# Mutating a minibinder against a TonB-dependent receptor plug domain

The target was a TonB-dependent receptor plug domain-containing protein from a Gemmatimonadota bacterium.

Target sequence: MTALVVTSACSHGSKPEGPPKADYSTLTAAELSQRQFYSAFEAVQTLRPNWLSQRGSGDPVQVYVDDNHVGGVEVLKSIRISSVGQMRHIDGIQAPARYGAGHEGGVILVSTRAVRH

Starting binder, 65 residues: NLTDDERHDYLIASFLKFLKERQAKTGEPSSEEAERLFLEMAEAFEKVKTEEEVEAAYERFAAAQ

Modelled complex:
């Protein structure tokens, strides 16, 4: 009887073992703190250089900050790492479904640390 | 006075506010225009030292656009 319950709980109940180590689509605050980076561009270039690569359609990589479109990768050079909580990447295959046309080069999402109220 | 990091945080927040207000009035700028506007605002904020100066610099920037 309870064997079914065990499989139901474990179907989906195995706890993840430790932190995910292969999530290359995310730069966490811990990773960003490993070195003395100055800009978001420097951090991406060092830790995730593939995020900066355009794909073949000629569309540039797009940058969003807290869900606002702010430009291309040059904007990352003007974002100090001290303002960044984390960064994520959405590839050019998935990005157009979320952001529309012109995002086939991929998207870098910057999440800032908020200024306190 | 604001530290350099605090000033930069205000720059980011001010730019996002500007984009939202601009989008409501005249539509979203192109990616190239948004990048230019951000860099221009960053330059305008370079000498800002207090929270009162943040508001003044923002208003001056927005009026010039």
């Amino acid at each position: 009887m309870t064997a079914l319950v065990v499989t139901s709980a474990c179907s989906h109940g195995s706890k993840p073992e430790g932190p995910p180590k292969a999530d290359y689509s995310t730069l966490t605050a811990a990773e960003l703190s490993q070195r003395q980076f100055y800009s978001a561009f420097e951090a991406v270039q060092t830790l995730r250089p593939n995020w900066l690569s355009q794909r073949g359609s000629g569309d540039p990589v797009q940058v969003y900050v807290d869900d606002n479109h702010v430009g291309g990768v040059e904007v990352l050079k003007s974002i100090r790492i001290s303002s960044v909580g984390q960064m994520r990447h959405i590839d050019g295959i998935q990005a157009p479904a979320r952001y529309g046309a012109g995002h086939e080069g991929g998207v870098i999402l910057v999440s800032t640390r908020a200024v306190r109220h | 006075n604001l530290t350099d990091d605090e000033r930069h945080d205000y720059l980011i927040a001010s730019f996002l506010k500007f984009l939202k207000e601009r989008q409501a009035k005249t539509g979203e700028p192109s990616s190239e225009e948004a990048e230019r506007l951000f860099l221009e605002m960053a330059e305008a904020f370079e000498k800002v030292k207090t929270e009162e100066e943040v508001e003044a610099a923002y208003e001056r920037f927005a009026a010039a656009q």

The structures and binding effects described here, however plausible, were all computed and never measured.

The starting binder met the target with two helices. On helix 1, D5 formed a salt bridge with target R80 and a hydrogen bond with S82. Binder H8 hydrogen-bonded to the backbone of target S78 and R80, and binder D9 to target S83. Further along, binder F15 rested on target V70, L16 on V65, D66 and N68, and K20 on N68.

On helix 2, binder S31 lay against target G71, A34 against V70, and F38 against S78. Binder E35 touched target V75 and the similarly charged E74.

## Trial 1: H8W, L16A, E28I

Under H to W at position 8, L to A at 16 and E to I at 28, predicted binding was impaired. The variant could not be placed reliably, so its contacts were unknown. Tryptophan may have been too bulky where histidine had bonded to the target backbone, and alanine could hardly cover the target strand as leucine had. Binder E28, in a loop, had only grazed target H69. With the mutations made together, none could be singled out, and the starting design remained the running best.

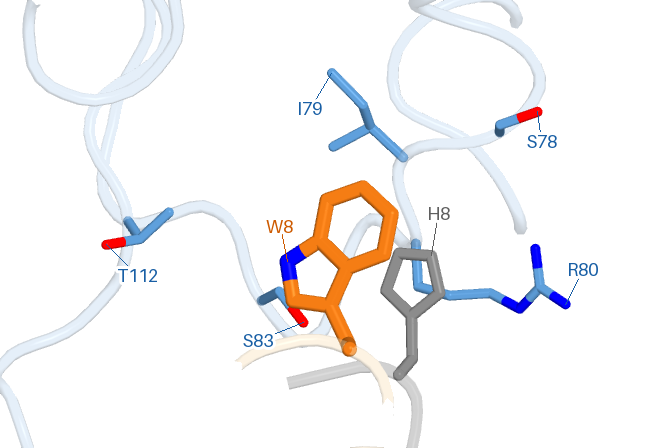
H8W near target S78, I79, R80 and S83, with the old side chain gray, the new one orange and target residues blue. These views use one predicted model apiece and draw its polar contacts as dashes; the text follows the consensus of the predictions, so the two can differ.

## Trial 2: K20Q

The binder was modified by K to Q at position 20, and its predicted affinity held steady. On helix 1, lysine had leaned against target N68, whereas the shorter, neutral glutamine only brushed it. Neither that contact nor the positive charge appeared to matter much. The mutation was not kept.

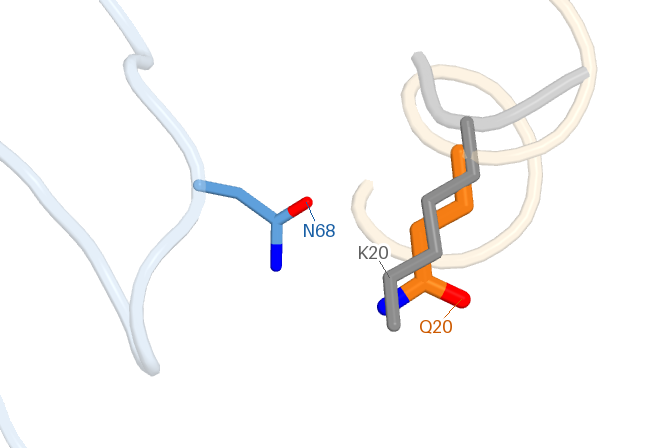
K20Q beside target N68.

## Trial 3: A34S

With A to S at position 34, the binder was predicted to outperform the running best. Serine kept alanine's contact with target V70 and added hydrogen bonds to the backbone of H69 and V70. Next door, binder E35 gained a backbone-to-backbone hydrogen bond with target V70. A hydroxyl adds little bulk, so it probably satisfied exposed backbone groups while letting helix 2 stay close. This became the running best.

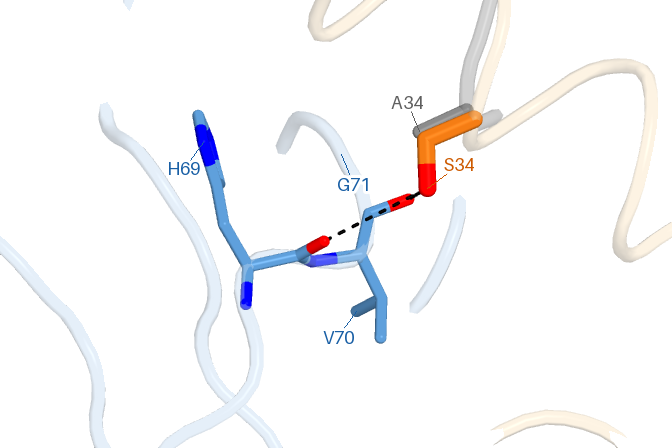
A34S beside target H69, V70 and G71.

## Trial 4: F38D

For F to D at position 38, predicted affinity showed a steep decline from the running best. The phenylalanine on helix 2 had covered target V75 and S78, and the variant had no dependable binding pose. A short, charged aspartate likely could not replace that broad nonpolar surface, and burying it would mean stripping water from its charge. F38 stayed.

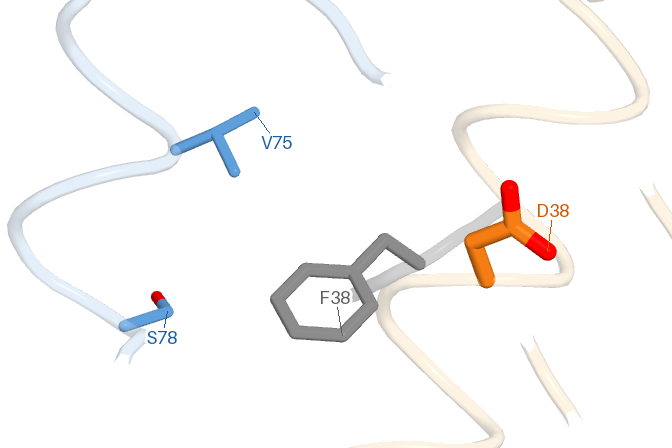
F38D laid onto the earlier design's pose, with target V75 and S78.

## Trial 5: D9A, K47S, Q65N

The takeaway for D to A at position 9, K to S at 47 and Q to N at 65 was that predicted binding improved. On helix 1, position 9 traded a hydrogen bond with target S83 for nonpolar contact with V115. Binder E35 also settled against target E74, and F38 against V70.

Binder positions 47 and 65 lay in loops and made no lasting target contact before or after. That made D9A the most plausible contributor, although it was never tested alone. All three mutations were carried forward.

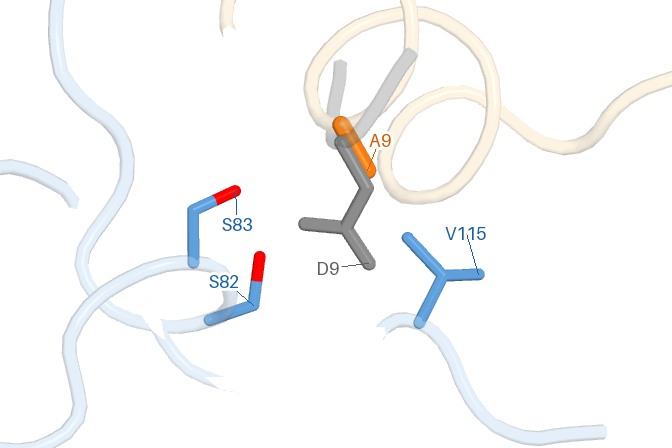
D9A near target S82, S83 and V115.

## Trial 6: H8N

Under H to N at position 8, predicted binding was greatly improved. Like histidine, asparagine hydrogen-bonded to the backbone of target S78 and R80 and lay against I79 and R80. Nearby, binder I12 gained contact with target I79, while binder D4 lost a backbone hydrogen bond to R80.

These modest shifts did not fully explain so large a gain. Perhaps the smaller amide made the same bonds while letting helix 1 seat better, which would also fit the poorer result of the tryptophan variant. N8 joined the running best.

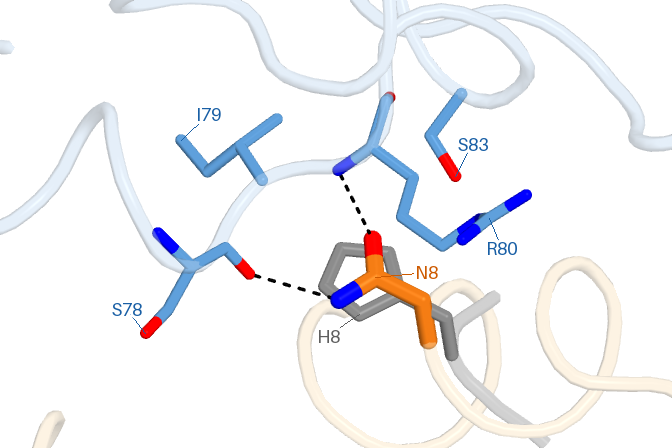
H8N among target S78, I79, R80 and S83.

## Trial 7: D5E

The next mutation was D to E at position 5, and predicted affinity held steady. The longer glutamate kept the salt bridge with target R80 and still touched S82, but no longer hydrogen-bonded to it. Binder N8 picked up a hydrogen bond to target S83. Either acid seemed able to reach the arginine, and D5 was retained.

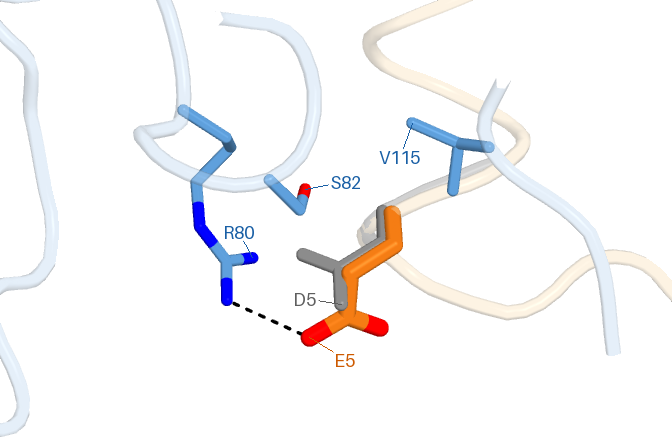
D5E near target R80, S82 and V115.

## Trial 8: L11M

With L to M at position 11, the binder was expected to perform like the running best. Both side chains only skimmed target S78 from helix 1, although binder F38 gained contact with target I79. Exchanging similarly sized nonpolar residues at the interface's margin apparently changed little. L11 stayed.

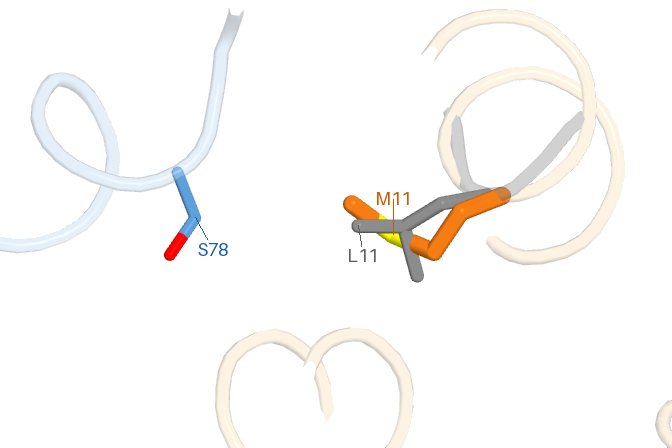
L11M beside target S78.

## Trial 9: D5L, L11V, E35H

For D to L at position 5, L to V at 11 and E to H at 35, computed affinity fell far below the running best. No trustworthy pose emerged. Leucine could not supply D5's salt bridge with target R80. Binder E35 had hydrogen-bonded to the backbone of target G72 and rested against E74 and V75, a fit that histidine may not have reproduced. Valine, for its part, suits helices less well than leucine. The causes could not be separated, and all three mutations were dropped.

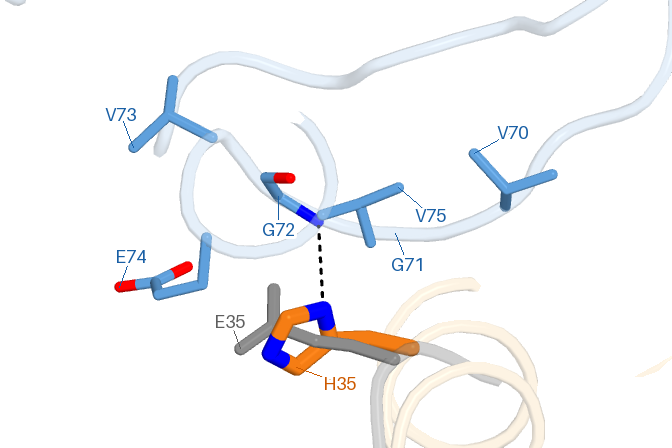
E35H beside the target stretch from V70 to V75.

## Trial 10: E35K

The takeaway for E to K at position 35 was that predicted binding deteriorated sharply. Lysine formed a salt bridge with target E74 and kept the backbone-to-backbone bond with V70. However, the hydrogen bond to target G72's backbone disappeared, as did contact with V75.

A carboxylate can accept a hydrogen bond from a backbone NH, which lysine's ammonium group cannot do. That local fit seems to have been worth more than pairing opposite charges at a surface where water competes. E35 was retained.

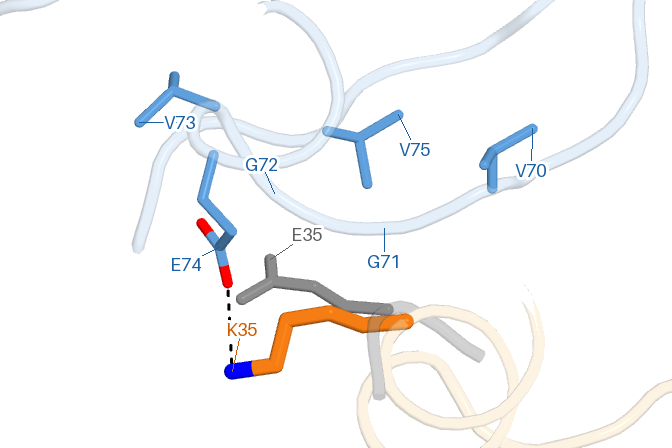
E35K with target V70, G72, E74 and V75.

## Trial 11: P29Y, S31Q, S34P

Under P to Y at position 29, S to Q at 31 and S to P at 34, predicted binding was severely impaired. Tyrosine reached from a binder loop to target H69. Glutamine preserved S31's hydrogen bond to target Q62 and added contact with Q62 and H69. Proline still touched target V70 but lost the hydrogen bond to its backbone, and binder E35 lost contact with target E74.

Proline lacks both a hydroxyl and a backbone NH, and may have distorted helix 2, though it was not tested alone. The set was discarded.

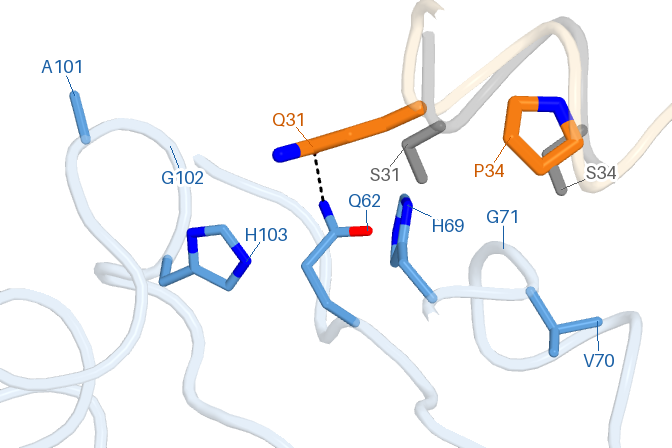
S31Q and S34P near target Q62, H69, V70 and G71.

## Trial 12: D5I, S34D, E35I

The binder was modified by D to I at position 5, S to D at 34 and E to I at 35, and its predicted affinity fell steeply. Its placement was too uncertain to read contacts from. The isoleucines removed the acids that had engaged target R80 and G72, while aspartate replaced the hydroxyl at target V70's backbone with a charge. Any of these could have been costly, and none was kept.

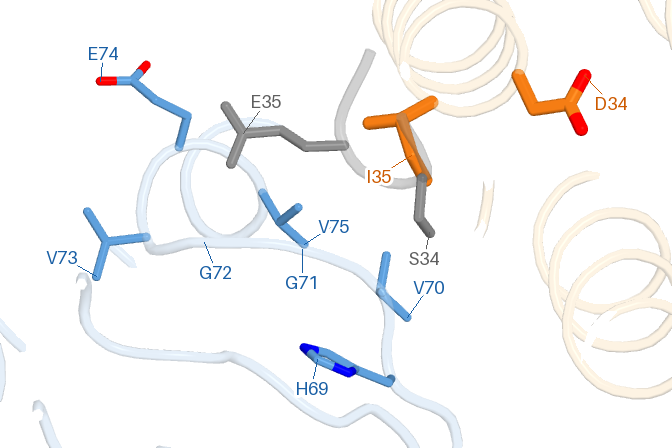
E35I and S34D laid onto the earlier design's pose, with target H69 through V75.

## Trial 13: S34N

With S to N at position 34, the binder was predicted to underperform the running best. Asparagine still touched target V70, but hydrogen-bonded to the backbone of H69 instead of V70. Polarity alone seemed insufficient: the larger amide probably fitted this close approach less well than serine. S34 stayed.

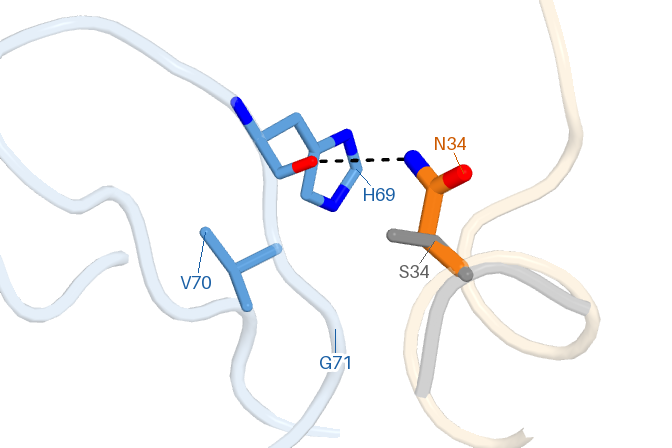
S34N beside target H69, V70 and G71.

## Trial 14: L19E, E28N, A42I

For L to E at position 19, E to N at 28 and A to I at 42, predicted affinity dropped far below the running best. The original contacts were all faint. Binder position 19 went from grazing target N68, H69 and V70 to grazing N68 alone, position 28 left H69, and position 42 still brushed S78.

Elsewhere, binder S31 and S34 lost their hydrogen bonds to target Q62 and V70, and A9 left V115. New contacts appeared from binder L16, S31 and E35 to target D66, H69 and G71, respectively. Such scattered changes suggested that the helices had shifted, with no single mutation clearly responsible. The set was dropped.

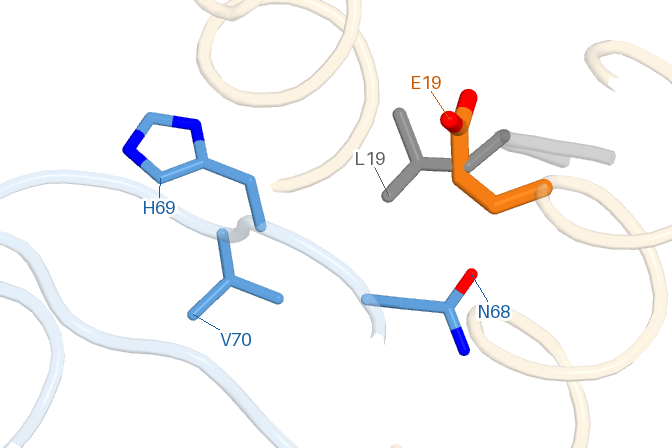
L19E near target N68, H69 and V70.

## Trial 15: S34E

The takeaway for S to E at position 34 was that predicted binding deteriorated greatly. Glutamate hydrogen-bonded to target H69 and lay against it, giving up both the backbone bond and the contact with V70. As with asparagine, a longer side chain seemed to miss serine's partner, and the charge may have added to the cost. S34 was retained.

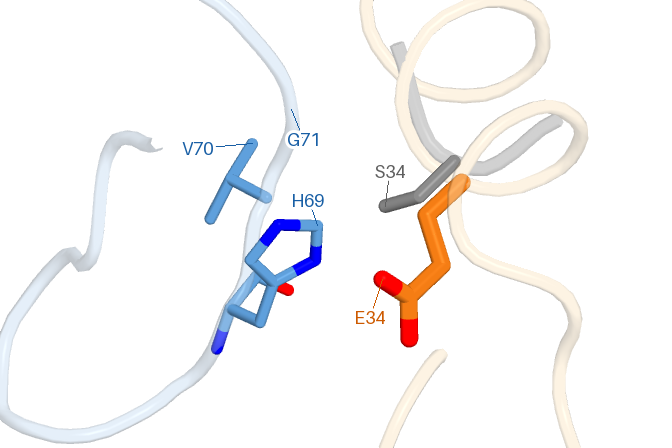
S34E beside target H69, V70 and G71.

## Trial 16: E6D

Under E to D at position 6, predicted binding was preserved. From helix 1, glutamate had touched and hydrogen-bonded to target H117, whereas the shorter aspartate only skimmed V115 and R116. Binder N8 gained a hydrogen bond to target S83. The H117 contact appeared dispensable, or its loss was offset. The mutation was not kept.

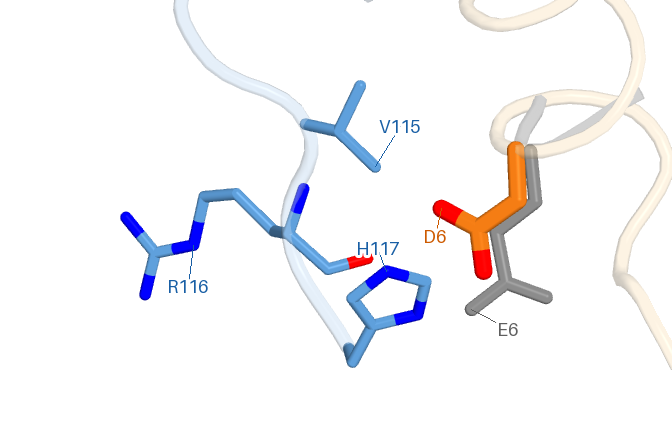
E6D near target V115, R116 and H117.

## The final design

The best design overall came from trial 6 and carried H8N, D9A, A34S, K47S and Q65N. It was predicted to bind far better than the start, with a confidently modelled interface.

Final sequence: NLTDDERNAYLIASFLKFLKERQAKTGEPSSEESERLFLEMAEAFESVKTEEEVEAAYERFAAAN

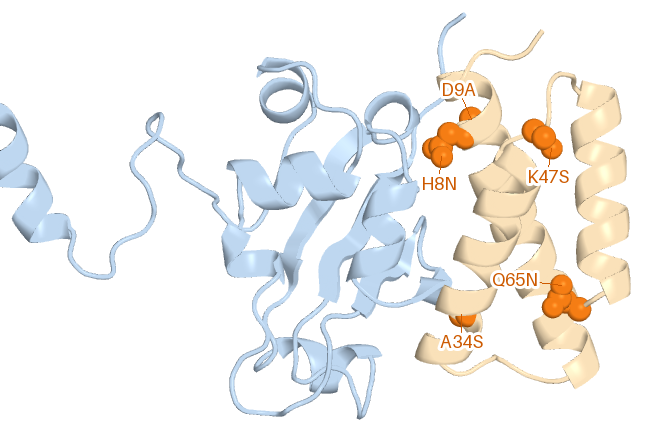
The whole final complex, with the target pale blue, the binder pale orange and side chains that differ from the start as orange spheres.

## What this target wants from a binder

The predictions favored side chains that fitted the target's exposed backbone: asparagine at binder position 8 for target S78 and R80, serine at 34 for V70, and glutamate at 35 for G72. They also favored a large nonpolar residue at 38, where phenylalanine covered target V70, V75 and S78.

At binder position 5, either acid paired with target R80. Alanine at 9 suited target V115, though its benefit was never isolated. Binder I12, F15 and L16 supplied nonpolar contact and S31 bonded to target Q62, but none was tested alone. Positions 6, 11 and 20 tolerated the mild substitutions tried.

The predictions argued against aspartate at binder position 38, lysine at 35, and side chains larger than serine at 34. A new salt bridge or extra contact was a poor trade when it came with the loss of a hydrogen bond to the target's backbone around V70 and G72.